The target is a YkuS family protein from an unclassified Ammoniphilus.

Target sequence: MPTIAIEQSLREVEKYLRSNGMNVVGIGTNAASDADAFVISGMDQNVMGFAEAATGSPVINAEGKTPEQILRQINHAIPHH

Starting antibody Fv, numbered sequentially along each chain: VH: QVQLVQSGAEVKKPGSSVKVSCKASGGSFSIYYISWVRQAPGQGLEWMGSIKPESGKTNYAQKFQGRVTITADESTSTAYMELSSLRSEDTAVYYCARIPKGRYDHWGQGTLVTVSS VL: DIQMTQSPSSVSASVGDRVTITCRASQGIFVFLNWYQQKPGKAPKLLIYAADKLESGVPSRFSGSGSGTDFTLTISSLQPEDFATYYCQQNFGSPTFGQGTKVEIK

Computed backbone of the complex, before any changes:
């Protein structure tokens, strides 16, 4: 079950990802350090400057995307093993 | 069993360029970012930039933007960092490191680059 | 541009002492903070990740704590092999390191 760290403001995306078998945690929680992917929109000032190069895990921009589109990007970005 | 082996020490003149290599073994090259971090004598650690080999995506520290070029060759499992327009303050040990999930868990042995006239 | 400020710059201590090193971030970084040990002539070695998680193979006398802007590395009972320089590093934004803390024999 993949762990997805998500920006707090993305409630509908969070609900959708959980209903599709993902372990969703807040980006500010300790569990986020082991996330397989990050989902952000850039609307939360507390996550401004968050960078994929820093974590080494995929960062998916939620801006302008449906929860279904985000799920597809997550599934393409994380390894299937 | 992952190892990062870097090219040997170099002595360079101001205004020249240096290209340091970082060869990975142990099979997990293309899917992890490789970062370059340097350390001037008696100083702390400074991140320069990174590359994800499978996509070629690079990120550079603002300080080095325009002077550093990071590349990777998946066929040889080797990353490269080239620093141009060298100055004496670029004298440092240059490290490559792998960063799965935000932690630098494997480091190369370091490459000393000395810039002197 | 997240600056990491370590304190103290150096500490003189004896085997068996408790050593505490602090690290302050210029902005909130949640728990995206790592601690490294570096001995002369060697690459840094990861000790702690995610502020308080112990890397595999690292002795339990090392511990980390903190979140947000203020973080601490503690060595509960200093051993001879622990004399080294310690660095904090944030991995929230473009990585930056603290300036280091040298732990020396008293």
């Amino acid at each position: 079950m993949p762990t997805i760290a998500i920006e707090q403001s993305l409630r509908e995306v969070e609900k959708y990802l959980r209903s599709n078998g993902m372990n969703v945690v807040g980006i500010g929680t300790n569990a986020a350090s082991d996330a397989d992917a990050f989902v952000i929109s850039g609307m939360d000032q507390n996550v401004m400057g968050f960078a994929e190069a820093a974590t080494g895990s995929p960062v998916i921009n939620a801006e302008g995307k449906t929860p279904e589109q985000i799920l597809r990007q997550i599934n393409h970005a994380i390894p299937h093993h | 069993q992952v190892q990062l082996v870097q090219s040997g020490a170099e002595v360079k003149k101001p205004g020249s360029s240096v290209k340091v290599s970082c060869k990975a073994s142990g099979g997990s090259f293309s899917i992890y970012y490789i970062s370059w971090v340097r350390q001037a004598p008696g100083q702390g650690l400074e991140w320069m930039g990174s590359i994800k080999p499978e996509s070629g995506k690079t990120n550079y520290a603002q300080k080095f933007q325009g002077r550093v070029t990071i590349t990777a060759d998946e066929s040889t499992s080797t990353a490269y960092m080239e620093l141009s327009s060298l100055r004496s303050e670029d004298t440092a040990v240059y490290y490559c490191a792998r960063i799965p999930k935000g932690r630098y868990d494997h480091w190369g042995q370091g490459t000393l680059v000395t810039v002197s006239s | 541009d997240i600056q990491m400020t370590q304190s103290p710059s150096s500490v003189s201590a004896s085997v068996g002492d408790r050593v505490t090193i602090t690290c302050r971030a210029s902005q909130g970084i949640f728990v995206f903070l790592n601690w490294y040990q570096q001995k002369p002539g060697k690459a840094p070695k990861l000790l702690i990740y995610a502020a308080d998680k112990l890397e595999s193979g690292v002795p339990s006398r090392f511990s980390g704590s903190g979140s947000g802007t203020d973080f601490t590395l503690t060595i509960s009972s200093l051993q001879p092999e622990d004399f080294a320089t310690y660095y904090c590093q944030q991995n929230f934004g473009s990585p930056t390191f603290g300036q280091g803390t040298k732990v020396e024999i008293k």

All structures and binding effects here are model predictions, so experiments might show something different.

What happens in the first trial, which swaps VL valine 31 to alanine, VL asparagine 91 to tyrosine and VL phenylalanine 92 to tyrosine?

The set is predicted to be highly advantageous, and this design becomes the incumbent, the best so far and the base for further swaps. Where VL Val31 only grazes the target, Ala31 rests against target Asn30 and makes backbone hydrogen bonds to Asn30 and Ser33. VL Tyr91 keeps the asparagine's contact with target Ala54, adds Ser33 and Thr55, and hydrogen bonds to the Ser33 backbone. VL Tyr92, however, gives up the phenylalanine's packing against target Val47 and Phe50 and its backbone bond to Ala51. A closer fit around target Ser33 may outweigh that loss, though no single swap can take the credit.

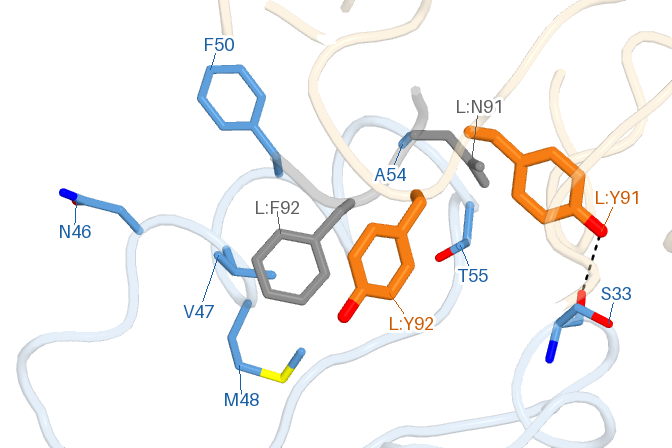
VL asparagine 91 to tyrosine and phenylalanine 92 to tyrosine near target Ser33, Phe50 and Thr55, with old side chains gray, new ones orange and target residues blue. Dashes in these pictures mark polar contacts in a single prediction; some don't hold up in repeat predictions, and the text doesn't count them.

How does the incumbent respond to swapping VH glycine 102 to alanine and VL phenylalanine 32 to methionine?

This pair is expected to hurt badly. VH Ala102 keeps the glycine's backbone bond to target Thr55 and adds packing there, but neighboring VH Lys101 loses its own bond to Thr55. VL Met32 touches target Phe38 instead of Ala32, Ser33 and Thr55, and the bond from VL Ala31 to target Asn30 disappears. A flexible chain may be a poor substitute for the flat ring.

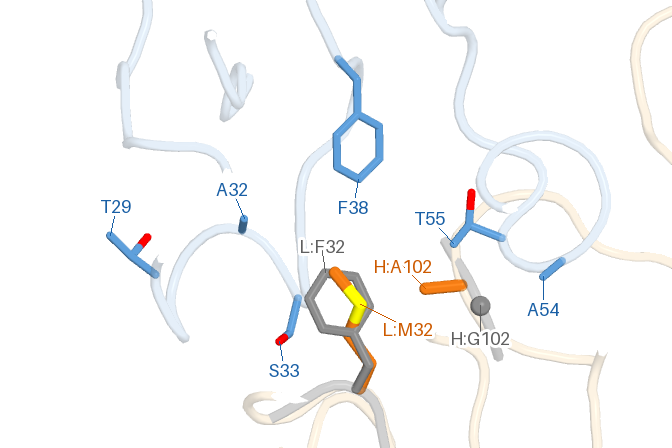
VL phenylalanine 32 to methionine and VH glycine 102 to alanine, with target Ala32, Ser33, Phe38 and Thr55.

What about VH glycine 102 to threonine, together with VL proline 95 to arginine?

These swaps are predicted to be tolerated, with no clear gain, so the incumbent stays. VH Thr102 preserves the backbone bond to target Thr55, while VH Lys101 again loses its own. VL Arg95 retains the proline's contact with target Ala54 and adds a hydrogen bond to its backbone. Gains and losses may cancel, and glycine does not appear essential at VH 102.

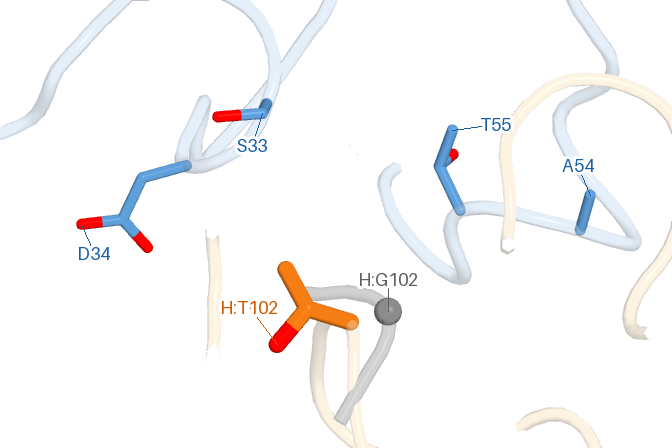
VH glycine 102 to threonine beside target Ser33, Asp34, Ala54 and Thr55.

Does swapping VH isoleucine 31 to asparagine and VL alanine 31 back to valine make a difference?

Yes, the trial is predicted to be very damaging. VH Asn31 loses the isoleucine's contact with target Pro79, VL Val31 lacks the backbone bonds to target Asn30 and Ser33, and the antibody shifts position. The branched valine may keep its loop from approaching closely, although the VH swap could also be responsible.

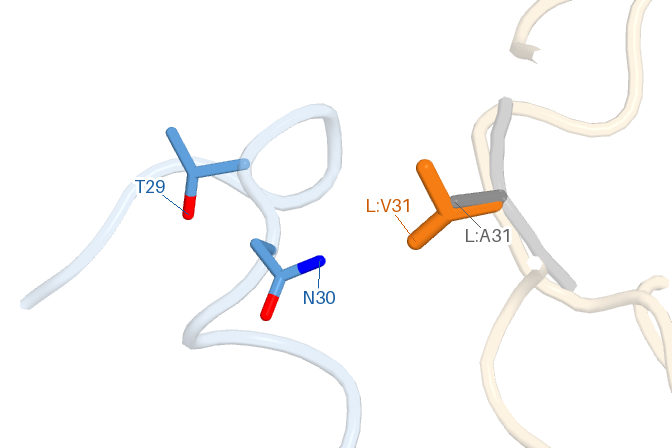
VL alanine 31 to valine near target Thr29 and Asn30, with the old binder laid onto the new pose.

What follows from swapping VL tyrosine 49 to glutamate, VL tyrosine 92 to aspartate and VL glycine 93 to arginine?

Together they are expected to hurt severely, and the antibody can no longer be placed reliably on the target. The original residues only brush the target, at Asp34, Val47, and Phe50 and Ala54 respectively, so lost contacts explain little. Possibly the glutamate repels target Asp34, or the other new charges sit poorly beside a nonpolar patch.

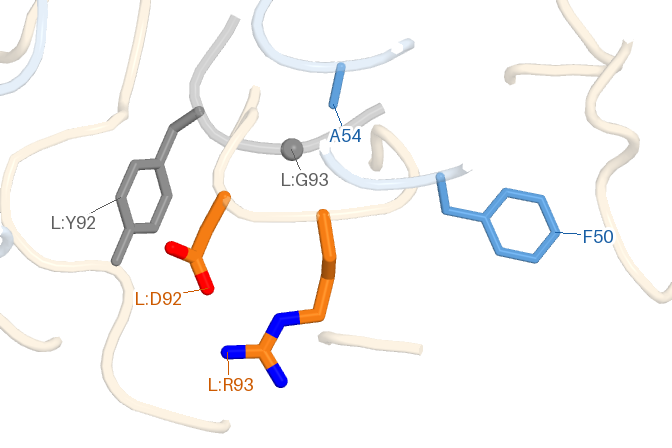
VL glycine 93 to arginine and tyrosine 92 to aspartate, with target Phe50 and Ala54.

How does a design fare with VH lysine 101 to serine, VL phenylalanine 32 to alanine and VL tyrosine 91 to asparagine?

The combination is predicted to be severely damaging, again leaving no dependable pose. In the incumbent, VH Lys101 forms salt bridges with target Asp34 and Asp36, while both VL rings lie against target Ser33 and Thr55. The shorter replacements probably strip away charge pairing and packing at once, though their separate costs are unknown.

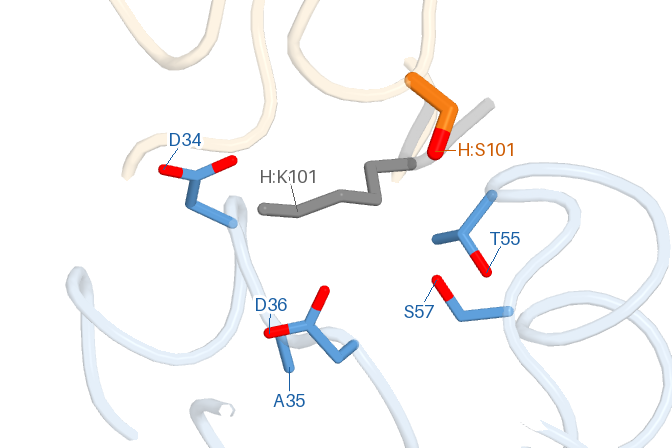
VH lysine 101 to serine near target Asp34, Asp36 and Thr55, with the variant laid onto the earlier design's pose.

What if VH isoleucine 31 to asparagine is paired with VL alanine 31 to leucine?

This trial is expected to hurt greatly. VL Leu31 leans on target Gly28 and Thr29 in place of the alanine's bonds to Asn30 and Ser33. The pose moves, VH Asn31 has no stable partner, and VH Lys101 loses its salt bridge to target Asp34. This fits a need for a small residue at VL 31, but both valine and leucine come with the same VH swap, so the cause stays open.

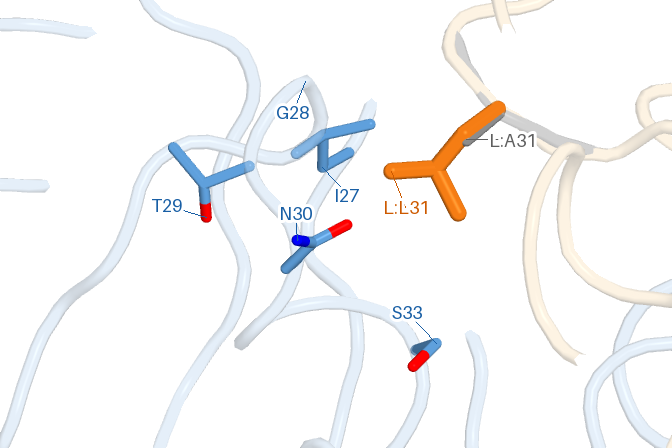
VL alanine 31 to leucine near target Gly28, Thr29 and Asn30, with the old binder laid onto the new pose.

Where do VH serine 28 to glycine, VL phenylalanine 30 to lysine and VL lysine 53 to serine lead?

They are predicted to be strongly damaging. VL Phe30 covers target Gly28, Thr29 and Asn30, whereas the lysine reaches only Gly28. VL Ser53 drops the salt bridge to target Asp34, although VH Arg103 picks one up. VH 28 has no lasting contact in either form, so the reduced cover of the target loop is a plausible cause.

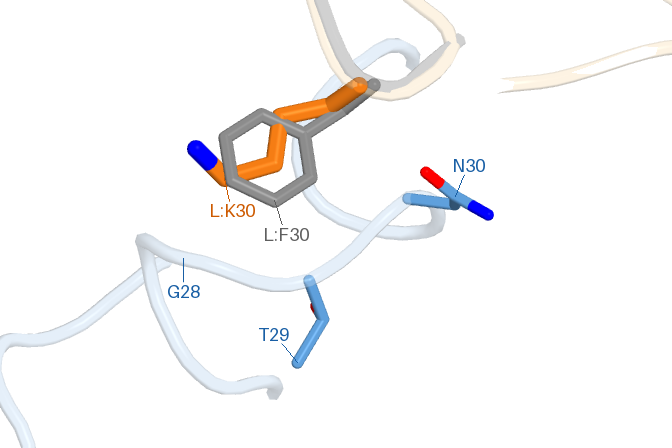
VL phenylalanine 30 to lysine beside target Gly28, Thr29 and Asn30.

What is the effect of VL phenylalanine 32 to tyrosine with VL serine 94 to glycine?

The pair is predicted to be tolerated, about level with the incumbent, and is not carried forward. VL Tyr32 still lies against target Ala32 and Ser33, though no longer Thr55, and VL Gly94 loosens the serine's contact with target Phe50. Set beside the methionine and alanine trials, this suggests that an aromatic ring is what matters at VL 32.

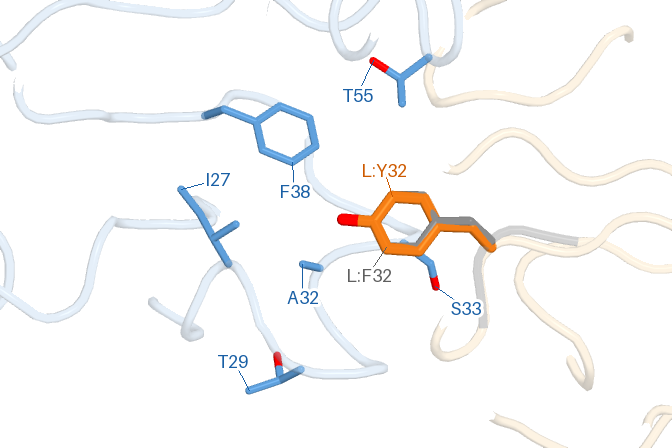
VL phenylalanine 32 to tyrosine among target Ala32, Ser33, Phe38 and Thr55.

How do VH isoleucine 99 to leucine and VL tyrosine 49 to lysine compare with the incumbent?

They are expected to help, and the result is the new incumbent. VH Ile99 merely skims target Ala53 through Gly56, while leucine, branching farther from the backbone, settles against Thr55 and Gly56. VL Lys49, in the framework, loses the tyrosine's faint contact with target Asp34, but its charge may suit that acidic neighborhood. The salt bridge to target Asp34 held by VL Lys53 passes to VH Arg103.

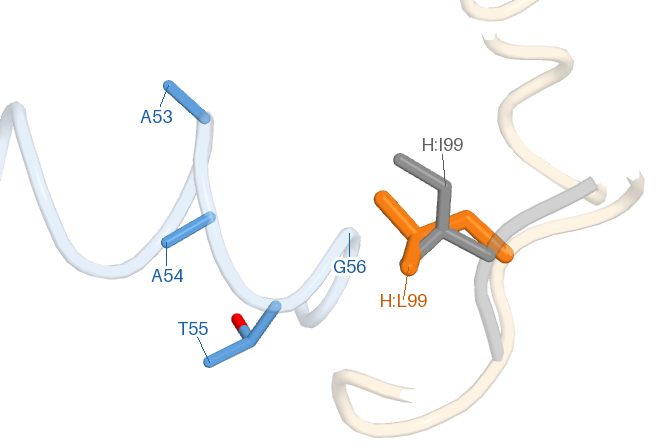
VH isoleucine 99 to leucine alongside target Ala53, Ala54, Thr55 and Gly56.

What comes of swapping VH tyrosine 33 to arginine and VH proline 100 to tyrosine?

This trial is predicted to be advantageous, and both swaps enter the incumbent. VH Arg33 replaces the tyrosine's hydrogen bond to target Glu52 with a salt bridge and touches Ala53. VH Lys52 also pairs with target Glu52, taking over from VH Lys57. VH Tyr100 reaches target His81, whereas the proline only grazes Thr55. Better charge pairing, the added ring contact or both could account for the gain.

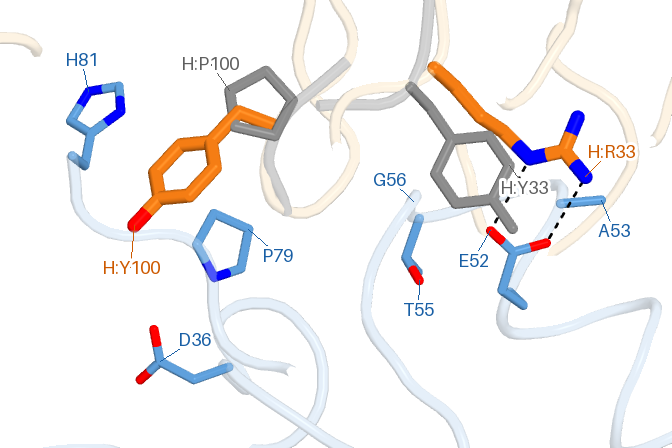
VH tyrosine 33 to arginine and proline 100 to tyrosine, with target Glu52, Ala53 and His81.

And if the swaps are VH arginine 33 to glutamine and VL alanine 50 to leucine?

That change is expected to hurt. VH Gln33 hydrogen bonds to the backbone of target Glu52 but cannot form a salt bridge, and VH Tyr100 leaves target His81. VL Leu50 extends the alanine's contact with target Ser33 to Asp34, apparently without making up the difference.

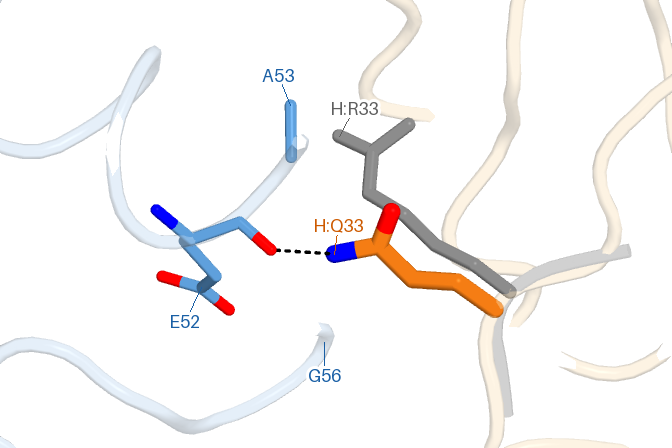
VH arginine 33 to glutamine near target Glu52, Ala53 and Gly56.

How does VH arginine 33 to glutamine perform alongside VH aspartate 105 to proline and VL alanine 31 to proline?

The trio is predicted to be highly damaging. VH 33 again loses its salt bridge to target Glu52, and VH 105 its slight touch on target His81. VL Pro31 still meets target Asn30 but lacks the alanine's backbone bonds. Proline has no amide hydrogen to donate and restricts loop shape, which may explain the larger setback.

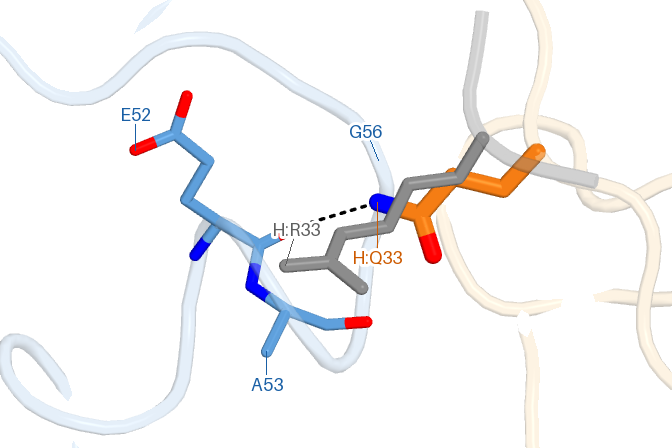
VH arginine 33 to glutamine, shown with target Glu52, Ala53 and Gly56.

What results from VH arginine 33 to glutamate, VH tyrosine 100 to asparagine and VH aspartate 105 to glutamate?

These swaps are predicted to be damaging. VH Glu33 puts a like charge near target Glu52, which loses its salt bridges to VH 33 and VH Lys52. Neither VH Asn100 nor VH Glu105 keeps contact with target His81. VH Lys57 resumes pairing with target Glu52, perhaps softening the loss.

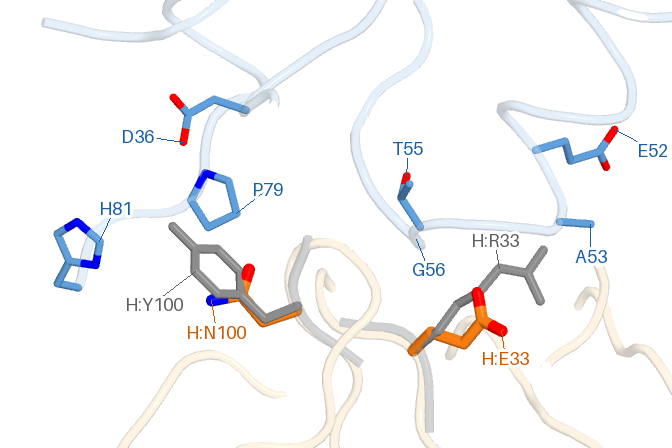
VH arginine 33 to glutamate and tyrosine 100 to asparagine, with target Glu52, Thr55 and His81.

What does swapping VH leucine 99 to aspartate and VH glycine 102 to serine do?

It is expected to hurt a great deal, and the incumbent stands. VH Ser102 adds hydrogen bonds to the backbone of target Ala54, Thr55 and Gly56. Yet VH Asp99 loses the leucine's snug fit against Thr55 and Gly56, and VH Arg33 and Lys52 both let go of target Glu52. Extra hydrogen bonds seem unable to repay the lost packing and charge pairing.

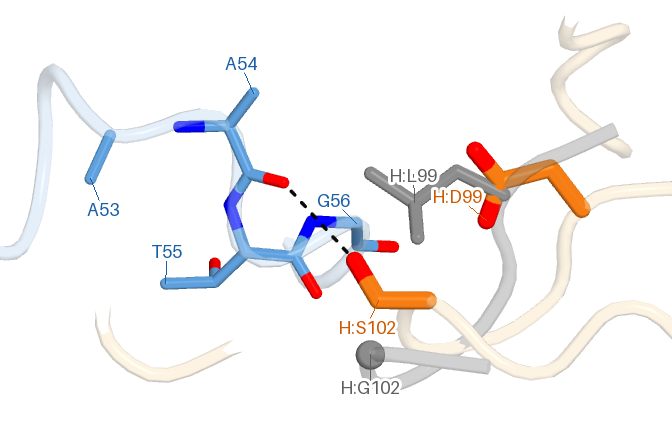
VH glycine 102 to serine and leucine 99 to aspartate beside target Ala53 through Gly56.

The best design overall carries VH Arg33, Leu99 and Tyr100 with VL Ala31, Lys49, Tyr91 and Tyr92. Together these swaps are predicted to be highly advantageous relative to the start, and the interface is modelled with confidence.

Final design: VH: QVQLVQSGAEVKKPGSSVKVSCKASGGSFSIYRISWVRQAPGQGLEWMGSIKPESGKTNYAQKFQGRVTITADESTSTAYMELSSLRSEDTAVYYCARLYKGRYDHWGQGTLVTVSS VL: DIQMTQSPSSVSASVGDRVTITCRASQGIFAFLNWYQQKPGKAPKLLIKAADKLESGVPSRFSGSGSGTDFTLTISSLQPEDFATYYCQQYYGSPTFGQGTKVEIK

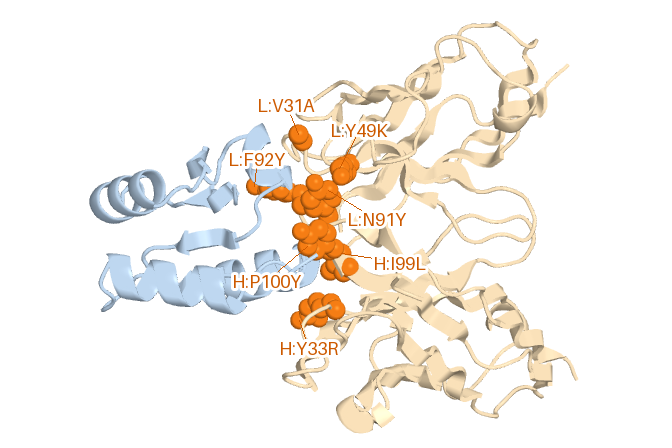
The final complex, with the target pale blue, the binder pale orange and side chains that differ from the start as orange spheres.

Against this target, the predictions favor positive side chains facing its acidic residues: VH Lys101 at target Asp34 and Asp36, VH Arg103 at Asp34, and VH Arg33 and Lys52 at target Glu52. Along target Gly28 to Ser33, they favor aromatic rings at VL 30, 32 and 91, around a small VL 31 whose backbone is free to hydrogen bond. Target Thr55 and Gly56 appear to suit a leucine at VH 99, with backbone bonds from VH 101 and 102 to Thr55. VH Ile31, Tyr32 and Tyr100 cover target Pro79 and His81.

Because the swaps come in groups, these preferences are inferences. The predictions argue against bulk or proline at VL 31, removing the contacting rings or the positive charges, acidic residues at VH 33 or 99, and new charges at VL 92 and 93.